Varying a minibinder against a Spirochaetia anti-sigma factor antagonist

The binder covers a mostly helical surface of an anti-sigma factor antagonist from Spirochaetia. Hydrophobic side chains share this surface with several arginines, while neighboring loops add a tyrosine, a methionine, a serine and a glutamate. The binder, 66 residues long, meets it with its first and third helices. Every structure and binding effect described here is computed, not measured.

Target sequence: MLDHKVRDGVLIVYLKGRLDVSIANEVEENLNDLIDNQGHKKVILNMQEVDYMSSSGFRACISTLRKLNSKEGALKISNIKPAVKRIFDVIELTSLFDICETEDEALKSF

Starting binder sequence: SAAVERRLIRLIRQAMKAARQGDSARIEEALARMQKIVEENPSEELANLYQSLKFRVFVLIEDANQ

Here is the predicted structure of the unmutated complex.
């Protein structure tokens, strides 16, 4: 079960640890439930506690983005640690995702 | 090493540019050169970077075809 809350109609999900293959699949499954079955359309992935992100973790984020876009929703990512941010920069994930420095900044930009 | 990482970053930029242009030959060339570098410098970090780029290029190609 993903740690999450709702603020001002926006679902905020707190990702944690190493997003390797098994964790990335679990995260994707829980996000699908929150979006498809619970109807959330505005989502922030808070990554303050994420230390490592595999290619499977990137795939899960892209899958979630595509799902939200198909439902006329939006995905934002906040609080990325420098090591993970470097990979986002190098493979130009910043051109796919709306990256905000903080959770509050992400909330205000909806 | 820092030198290896810089070489990979340059190839990443080439692959991304080629993908946006739909230039399959240049995509394959950049990926093949990266694969050789990762094989010569085995590490989990470089392998993950290579796999992440392959997926990112795939996404670019898919988006362009829609």
């Amino acid at each position: 079960m993903l740690d999450h809350k709702v603020r001002d109609g926006v679902l905020i999900v707190y990702l944690k640890g190493r997003l390797d293959v098994s964790i990335a699949n679990e995260v994707e499954e829980n996000l699908n439930d929150l979006i498809d079955n619970q109807g959330h359309k505005k989502v922030i992935l808070n990554m303050q506690e994420v230390d490592y992100m595999s290619s499977s973790g990137f795939r899960a984020c892209i899958s979630t983005l595509r799902k939200l876009n198909s439902k006329e929703g939006a995905l934002k990512i906040s609080n990325i640690k420098p090591a993970v941010k470097r990979i986002f920069d190098v493979i130009e994930l910043t051109s796919l995702f709306d990256i905000c420095e903080t959770e509050d900044e992400a909330l205000k930009s909806f | 090493s820092a030198a290896v990482e810089r070489r990979l970053i340059r190839l990443i930029r080439q692959a991304m540019k080629a993908a946006r242009q739909g230039d399959s030959a240049r995509i394959e060339e950049a990926l093949a050169r990266m694969q050789k570098i990762v094989e010569e410098n085995p590490s989990e970090e470089l392998a993950n970077l290579y796999q992440s780029l392959k997926f990112r290029v795939f996404v670019l190609i898919e988006d362009a075809n829609q």

Each mutant is built on the working design, the best one so far, and compared with it. Mutations always refer to the binder.

Mutant 1. E5D with M16E, both in helix 1, has a strongly unfavorable predicted effect on binding. Beforehand, binder E5 only grazes target R86, and M16 rests against target E92. The mutant cannot be placed reliably on the target, so its contacts are unknown. A glutamate at position 16 may repel target E92, although the two mutations are not tested separately.

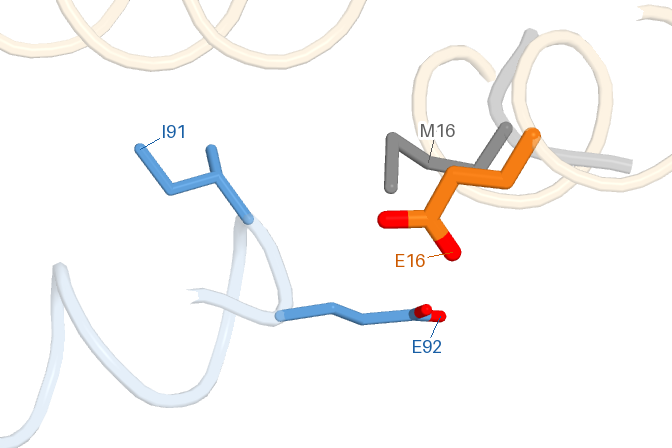
M16E, overlaid on the earlier pose near target I91 and E92, with the old side chain gray, the new one orange and target residues blue. In every panel, a dashed line is a polar contact in that particular model; the text goes by what most predictions agree on, which may be fewer bonds.

Mutant 2. With E44F and R56M in helix 3, binding is expected to fall sharply. Binder E44 forms a salt bridge with target R18. R56 packs against target I91 and L96, and hydrogen-bonds to target S95 and the backbone of I91 and E92. No dependable pose emerges, but neither new side chain can reproduce those polar interactions, which is a plausible cause.

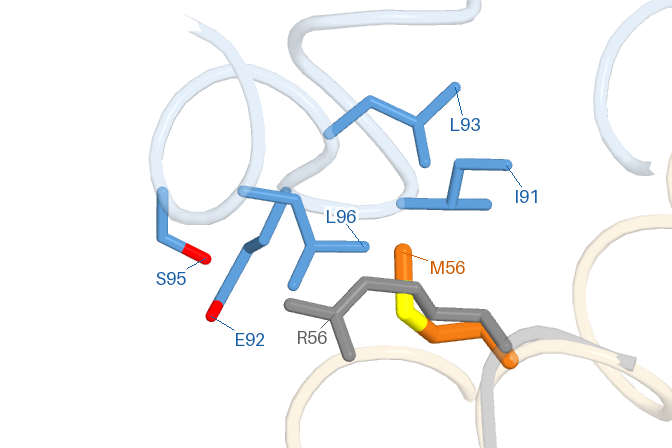
R56M, overlaid on the earlier pose among target I91, E92, L93, S95 and L96.

Mutant 3. L53R and F55N, in helix 3, make a far inferior binder by prediction. Binder L53 lightly touches target I91, while F55 lies against target R59 and I62. The mutant's placement is uncertain. Both mutations bring polar groups toward hydrophobic surface, where they may shed water without finding new partners.

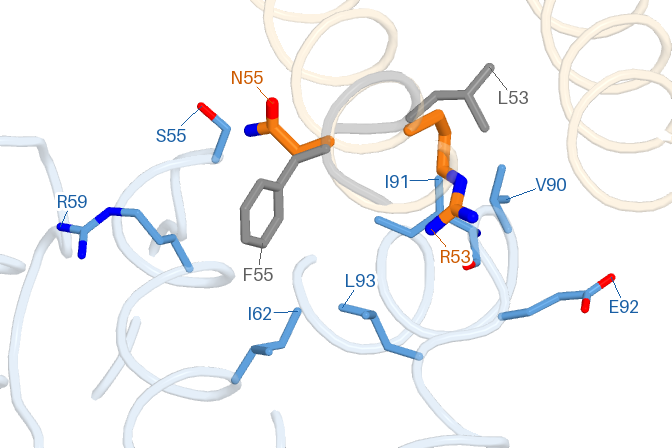
F55N and L53R, overlaid on the earlier pose near target R59, I62 and I91.

Mutant 4. After E45D and R56M, the predicted affinity is much lower. Binder E45, in helix 3, has only a marginal contact with target R86, and again the mutant has no trustworthy pose. R56M is shared with mutant 2, so suspicion falls on the loss of the arginine's hydrogen bonds, though neither pair isolates it.

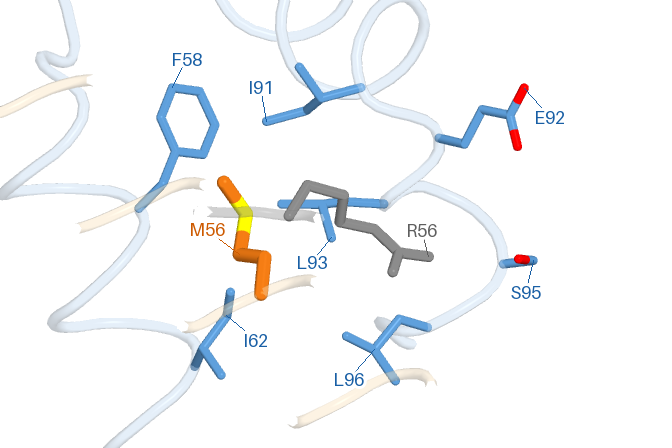
R56M with target F58, I62, I91, E92, L93, S95 and L96.

Mutant 5. Applied to the working design, Q51D and L60Y are predicted to favor binding. Both sit in helix 3. Position 51 just brushes target S55 before and after, and neither residue at position 60 holds a steady target contact, so the contacts do not explain the gain. Both mutations are carried forward.

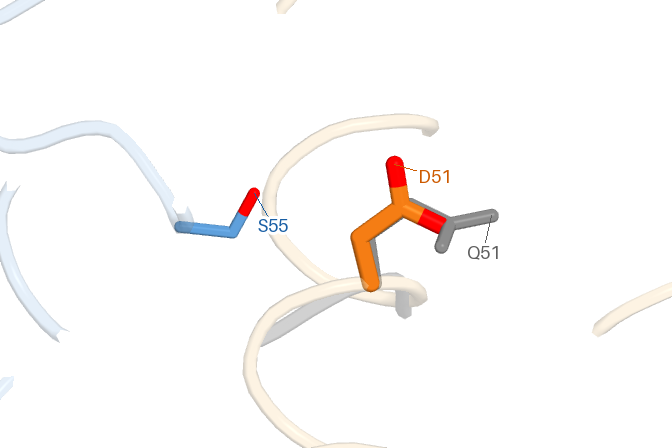
Q51D beside target S55.

Mutant 6. D51N with E62R has a strongly unfavorable computed effect. Binder D51 hardly meets the target, but E62, late in helix 3, forms a salt bridge with target R66. The mutant has no reliable pose to inspect. Reversing the charge probably turns that attraction into repulsion, though D51N may contribute too.

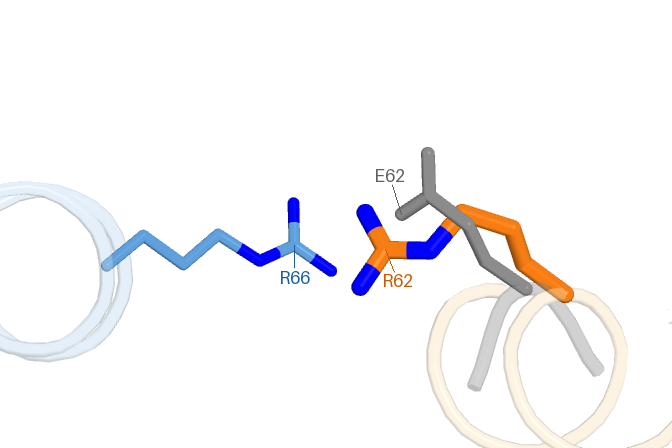
E62R, overlaid on the earlier pose beside target R66.

Mutant 7. With L53A, binding is expected to increase greatly. Alanine, like leucine, only skims target I91, and the differences appear elsewhere. Binder M16 now packs against target I91 as binder I12 loses that contact, L49 reaches target I87, and Y60 hydrogen-bonds to target E92. A smaller side chain may let the surrounding residues settle better onto the target. L53A joins the working design.

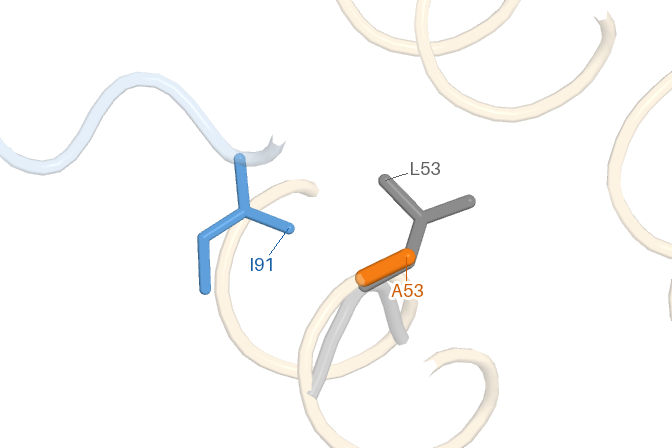
L53A beside target I91.

Mutant 8. M16R and F55Q are predicted to make the binder far inferior. R16 keeps the methionine's packing against target I91 and E92, adding a salt bridge to E92 and a hydrogen bond to the target backbone at V90. Q55 bonds to the backbone of target S55 and still touches target R59, but gives up the phenylalanine's contacts with target F58 and I62. Binder R56 also loses its bond to target I91. The new polar contacts apparently fail to repay these losses.

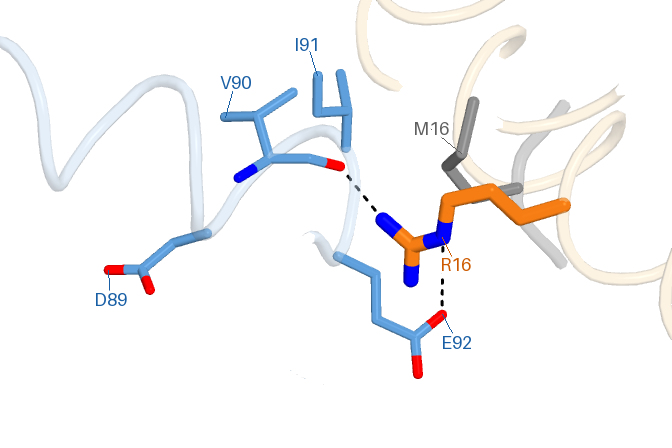
M16R with target D89, V90, I91 and E92.

Mutant 9. After N48D and R56V, the modelled affinity is much lower. Binder N48, in helix 3, hydrogen-bonds to the backbone of target M53 and S55. Aspartate, which lacks the amide's donor group, loses both bonds while keeping contact with target Y52 and S54. V56 packs against target I91 and L93 but makes none of the arginine's hydrogen bonds. Either loss could explain the drop.

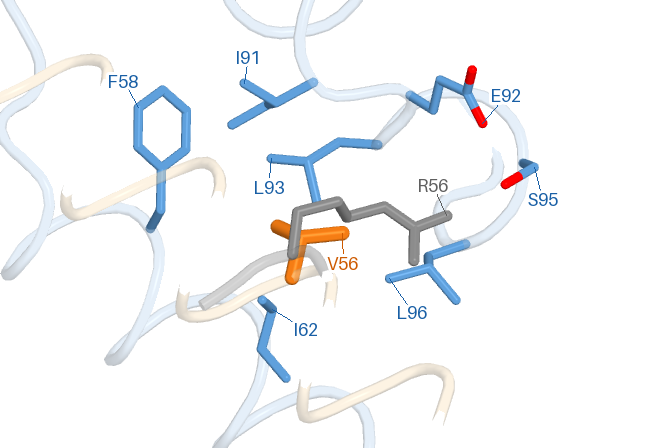
R56V with target F58, I62, I91, E92, L93, S95 and L96.

Mutant 10. Together, E44I and R56T are predicted to disfavor binding strongly. Position 44 now only grazes target Y52, whichever residue it holds. T56 touches just target L93, and seems too short to reach the arginine's hydrogen-bond partners. That is the likelier cause, and a new contact between binder S52 and target I91 does not offset it.

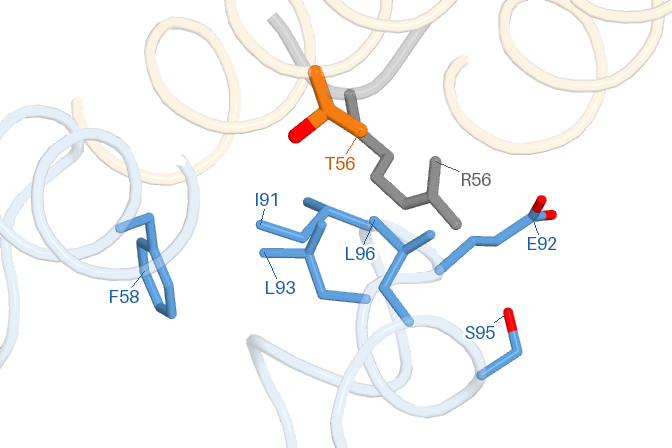
R56T with target F58, I91, E92, L93, S95 and L96.

Mutant 11. S52V with R56L has a strongly unfavorable predicted effect. In helix 3, V52 extends the serine's contact with target S55 to target F58 and I91, while L56 lies against target I62, I91 and L93. However, the arginine's hydrogen bonds disappear, as does the bond from binder N48 to target Y52. Hydrophobic packing seems a poor substitute for them.

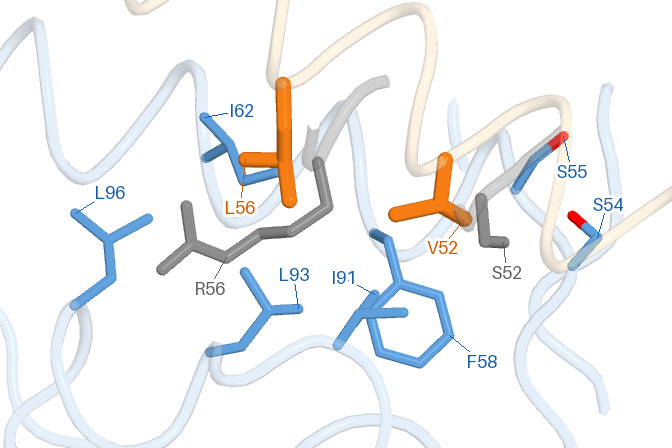
R56L and S52V with target S55, F58, I62, I91 and L93.

Mutant 12. With F55L and F58Q, binding is expected to increase. L55 keeps the phenylalanine's contacts with target F58, R59 and I62, so an aromatic ring appears unnecessary. Binder position 58, also in helix 3, has no lasting target contact in either form, and R56 loses its bond to the backbone of target I91. These contacts leave the gain unexplained. Both mutations enter the working design.

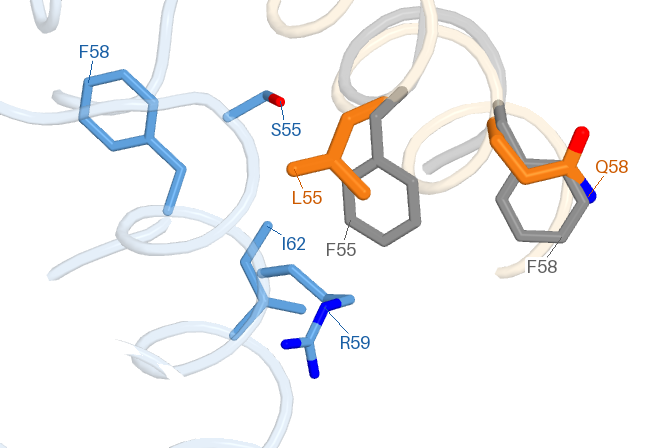
Binder mutations F55L and F58Q with target S55, F58, R59 and I62.

Mutant 13. R20Y and D51I give a far inferior binder by prediction. Binder R20, in helix 1, forms a salt bridge with target E92, and D51 sits at the fringe near target S55. The mutant's pose is uncertain. Tyrosine cannot keep the charge pair, and isoleucine may be ill suited to a peripheral site.

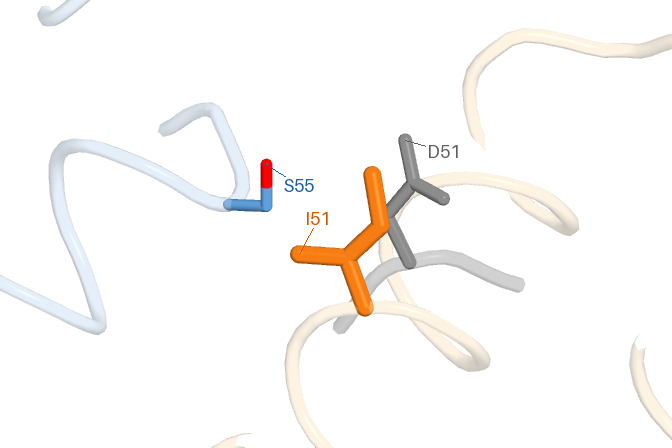
D51I beside target S55.

Mutant 14. After M16Q and D63T, the computed affinity is lower. Q16 retains packing against target I91 and E92 and adds hydrogen bonds to the target backbone at V90 and I91. Near the end of helix 3, T63 loses the aspartate's salt bridge with target R66, and binder L49 leaves target I87. The cost may lie in these losses or in partly burying a polar amide.

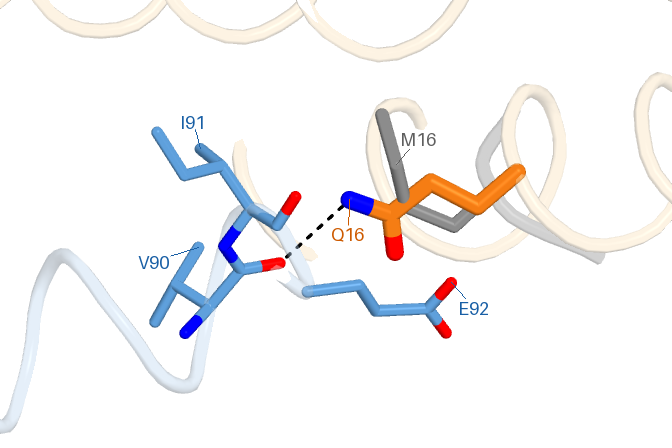
M16Q with target V90, I91 and E92.

Mutant 15. Applied alone, R56E is predicted to disfavor binding strongly. Glutamate still packs against target I91, E92 and L93, but loses the arginine's hydrogen bonds and brings a negative charge close to target E92. Binder I12 and M16 lose their packing as well. This single mutation shows that position 56 matters in itself, probably through both charge and hydrogen bonding.

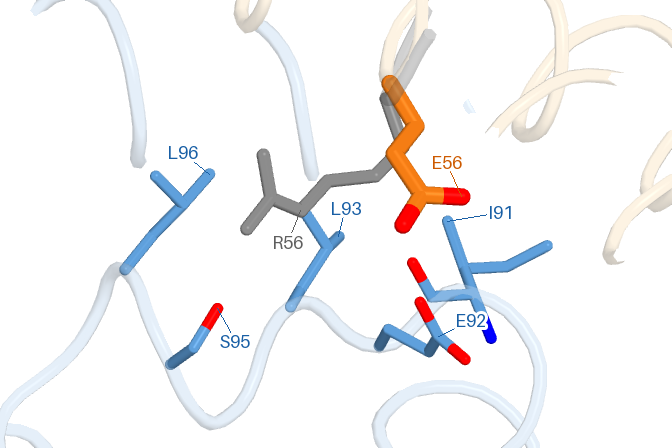
R56E with target I91, E92, L93, S95 and L96.

Mutant 16. S52L has a roughly neutral predicted effect. In the working design, the serine touches target F58 and I91, and leucine adds target S55. Binder N48 and R56 gain contacts, including the bond from R56 to the backbone of target I91, but L55 slips off target I62. The gains and the loss may cancel, and the working design keeps serine.

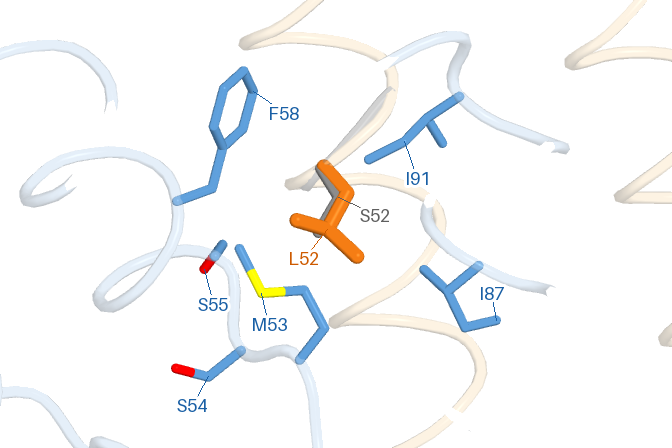
S52L with target M53, S54, S55, F58, I87 and I91.

Mutant 17. With S52A and R56K, binding is expected to decrease. A52 preserves the packing against target F58 and I91. K56 keeps the positive charge and bonds to the backbone of target I91 and E92, but misses target S95. That partial imitation of arginine may be why the decline is milder than in the other mutants at position 56, although S52A's share is unknown.

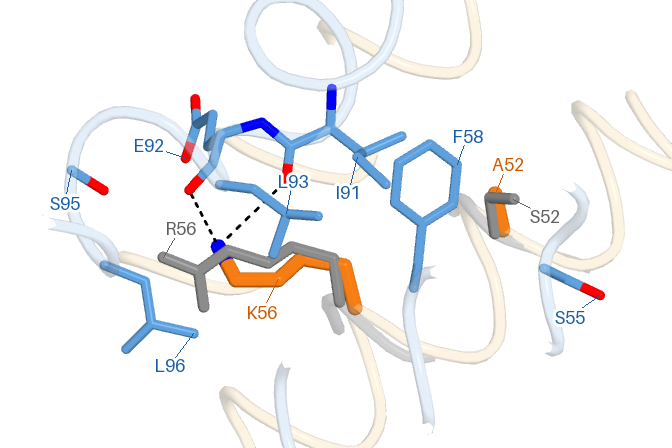
R56K and S52A with target F58, I91, E92, L93 and S95.

Mutant 18. I9Y and N48W are predicted to leave the binder far inferior. Position 9, in helix 1, rests on target V90 either way. W48 packs against target Y52 and I87 and keeps the backbone bond to target M53, but loses the asparagine's bonds to target Y52 and S55. Binder E5 also loses a salt bridge with target R86. The bulky ring probably fits this polar site less well than a small amide.

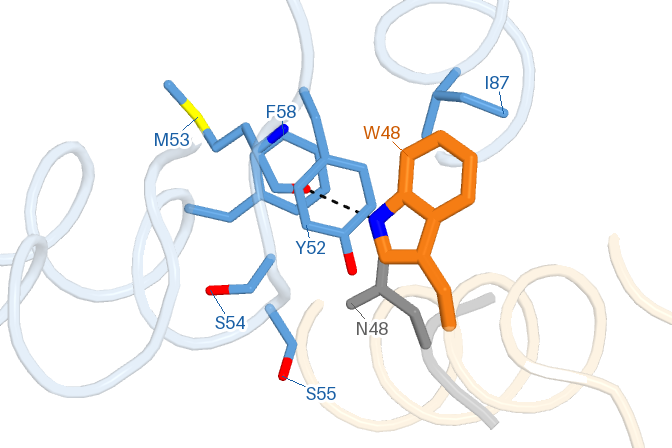
N48W with target Y52, M53, S54, S55, F58 and I87.

The best design overall is mutant 12, which carries Q51D, L53A, F55L, F58Q and L60Y. It is predicted to bind far better than the start, and its interface is modelled with confidence.

Final binder sequence: SAAVERRLIRLIRQAMKAARQGDSARIEEALARMQKIVEENPSEELANLYDSAKLRVQVYIEDANQ

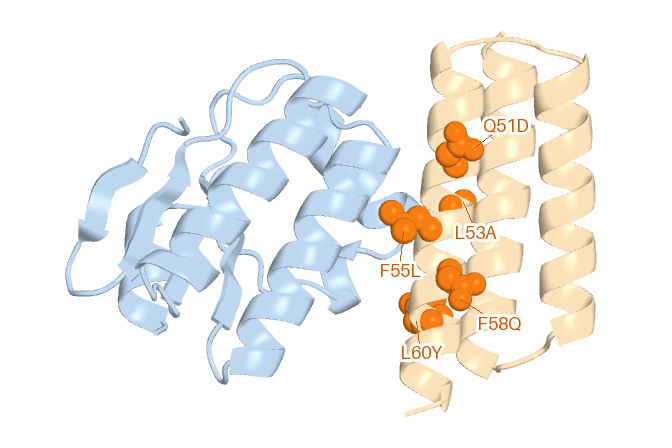
The final complex, with the target pale blue, the binder pale orange and the side chains that differ from the start as orange spheres.

Against this target, the predictions favor a third helix that combines hydrogen bonding with hydrophobic packing. The clearest preference is arginine at binder position 56, bonding to target S95 and the backbone of target E92. Paired mutations also point to asparagine at 48, for target Y52 and the nearby backbone, and a hydrophobic residue such as leucine at 55, for target F58, R59 and I62. Alanine is strongly preferred to leucine at 53, whereas 52 accepts serine or leucine. Binder L49 and V59, with I9, I12 and M16 from helix 1, complete the packing, and Y60 bonds to target E92.

Around this core, the favored design pairs opposite charges: binder R20 with target E92, E5 with target R86, and E62 and D63 with target R66. The predictions argue against replacing binder R56, placing like charges beside target E92 or R66, and putting polar residues at binder positions 16 and 55, even when they add hydrogen bonds. Much of that evidence comes from double mutants, so the role of each individual mutation remains less certain.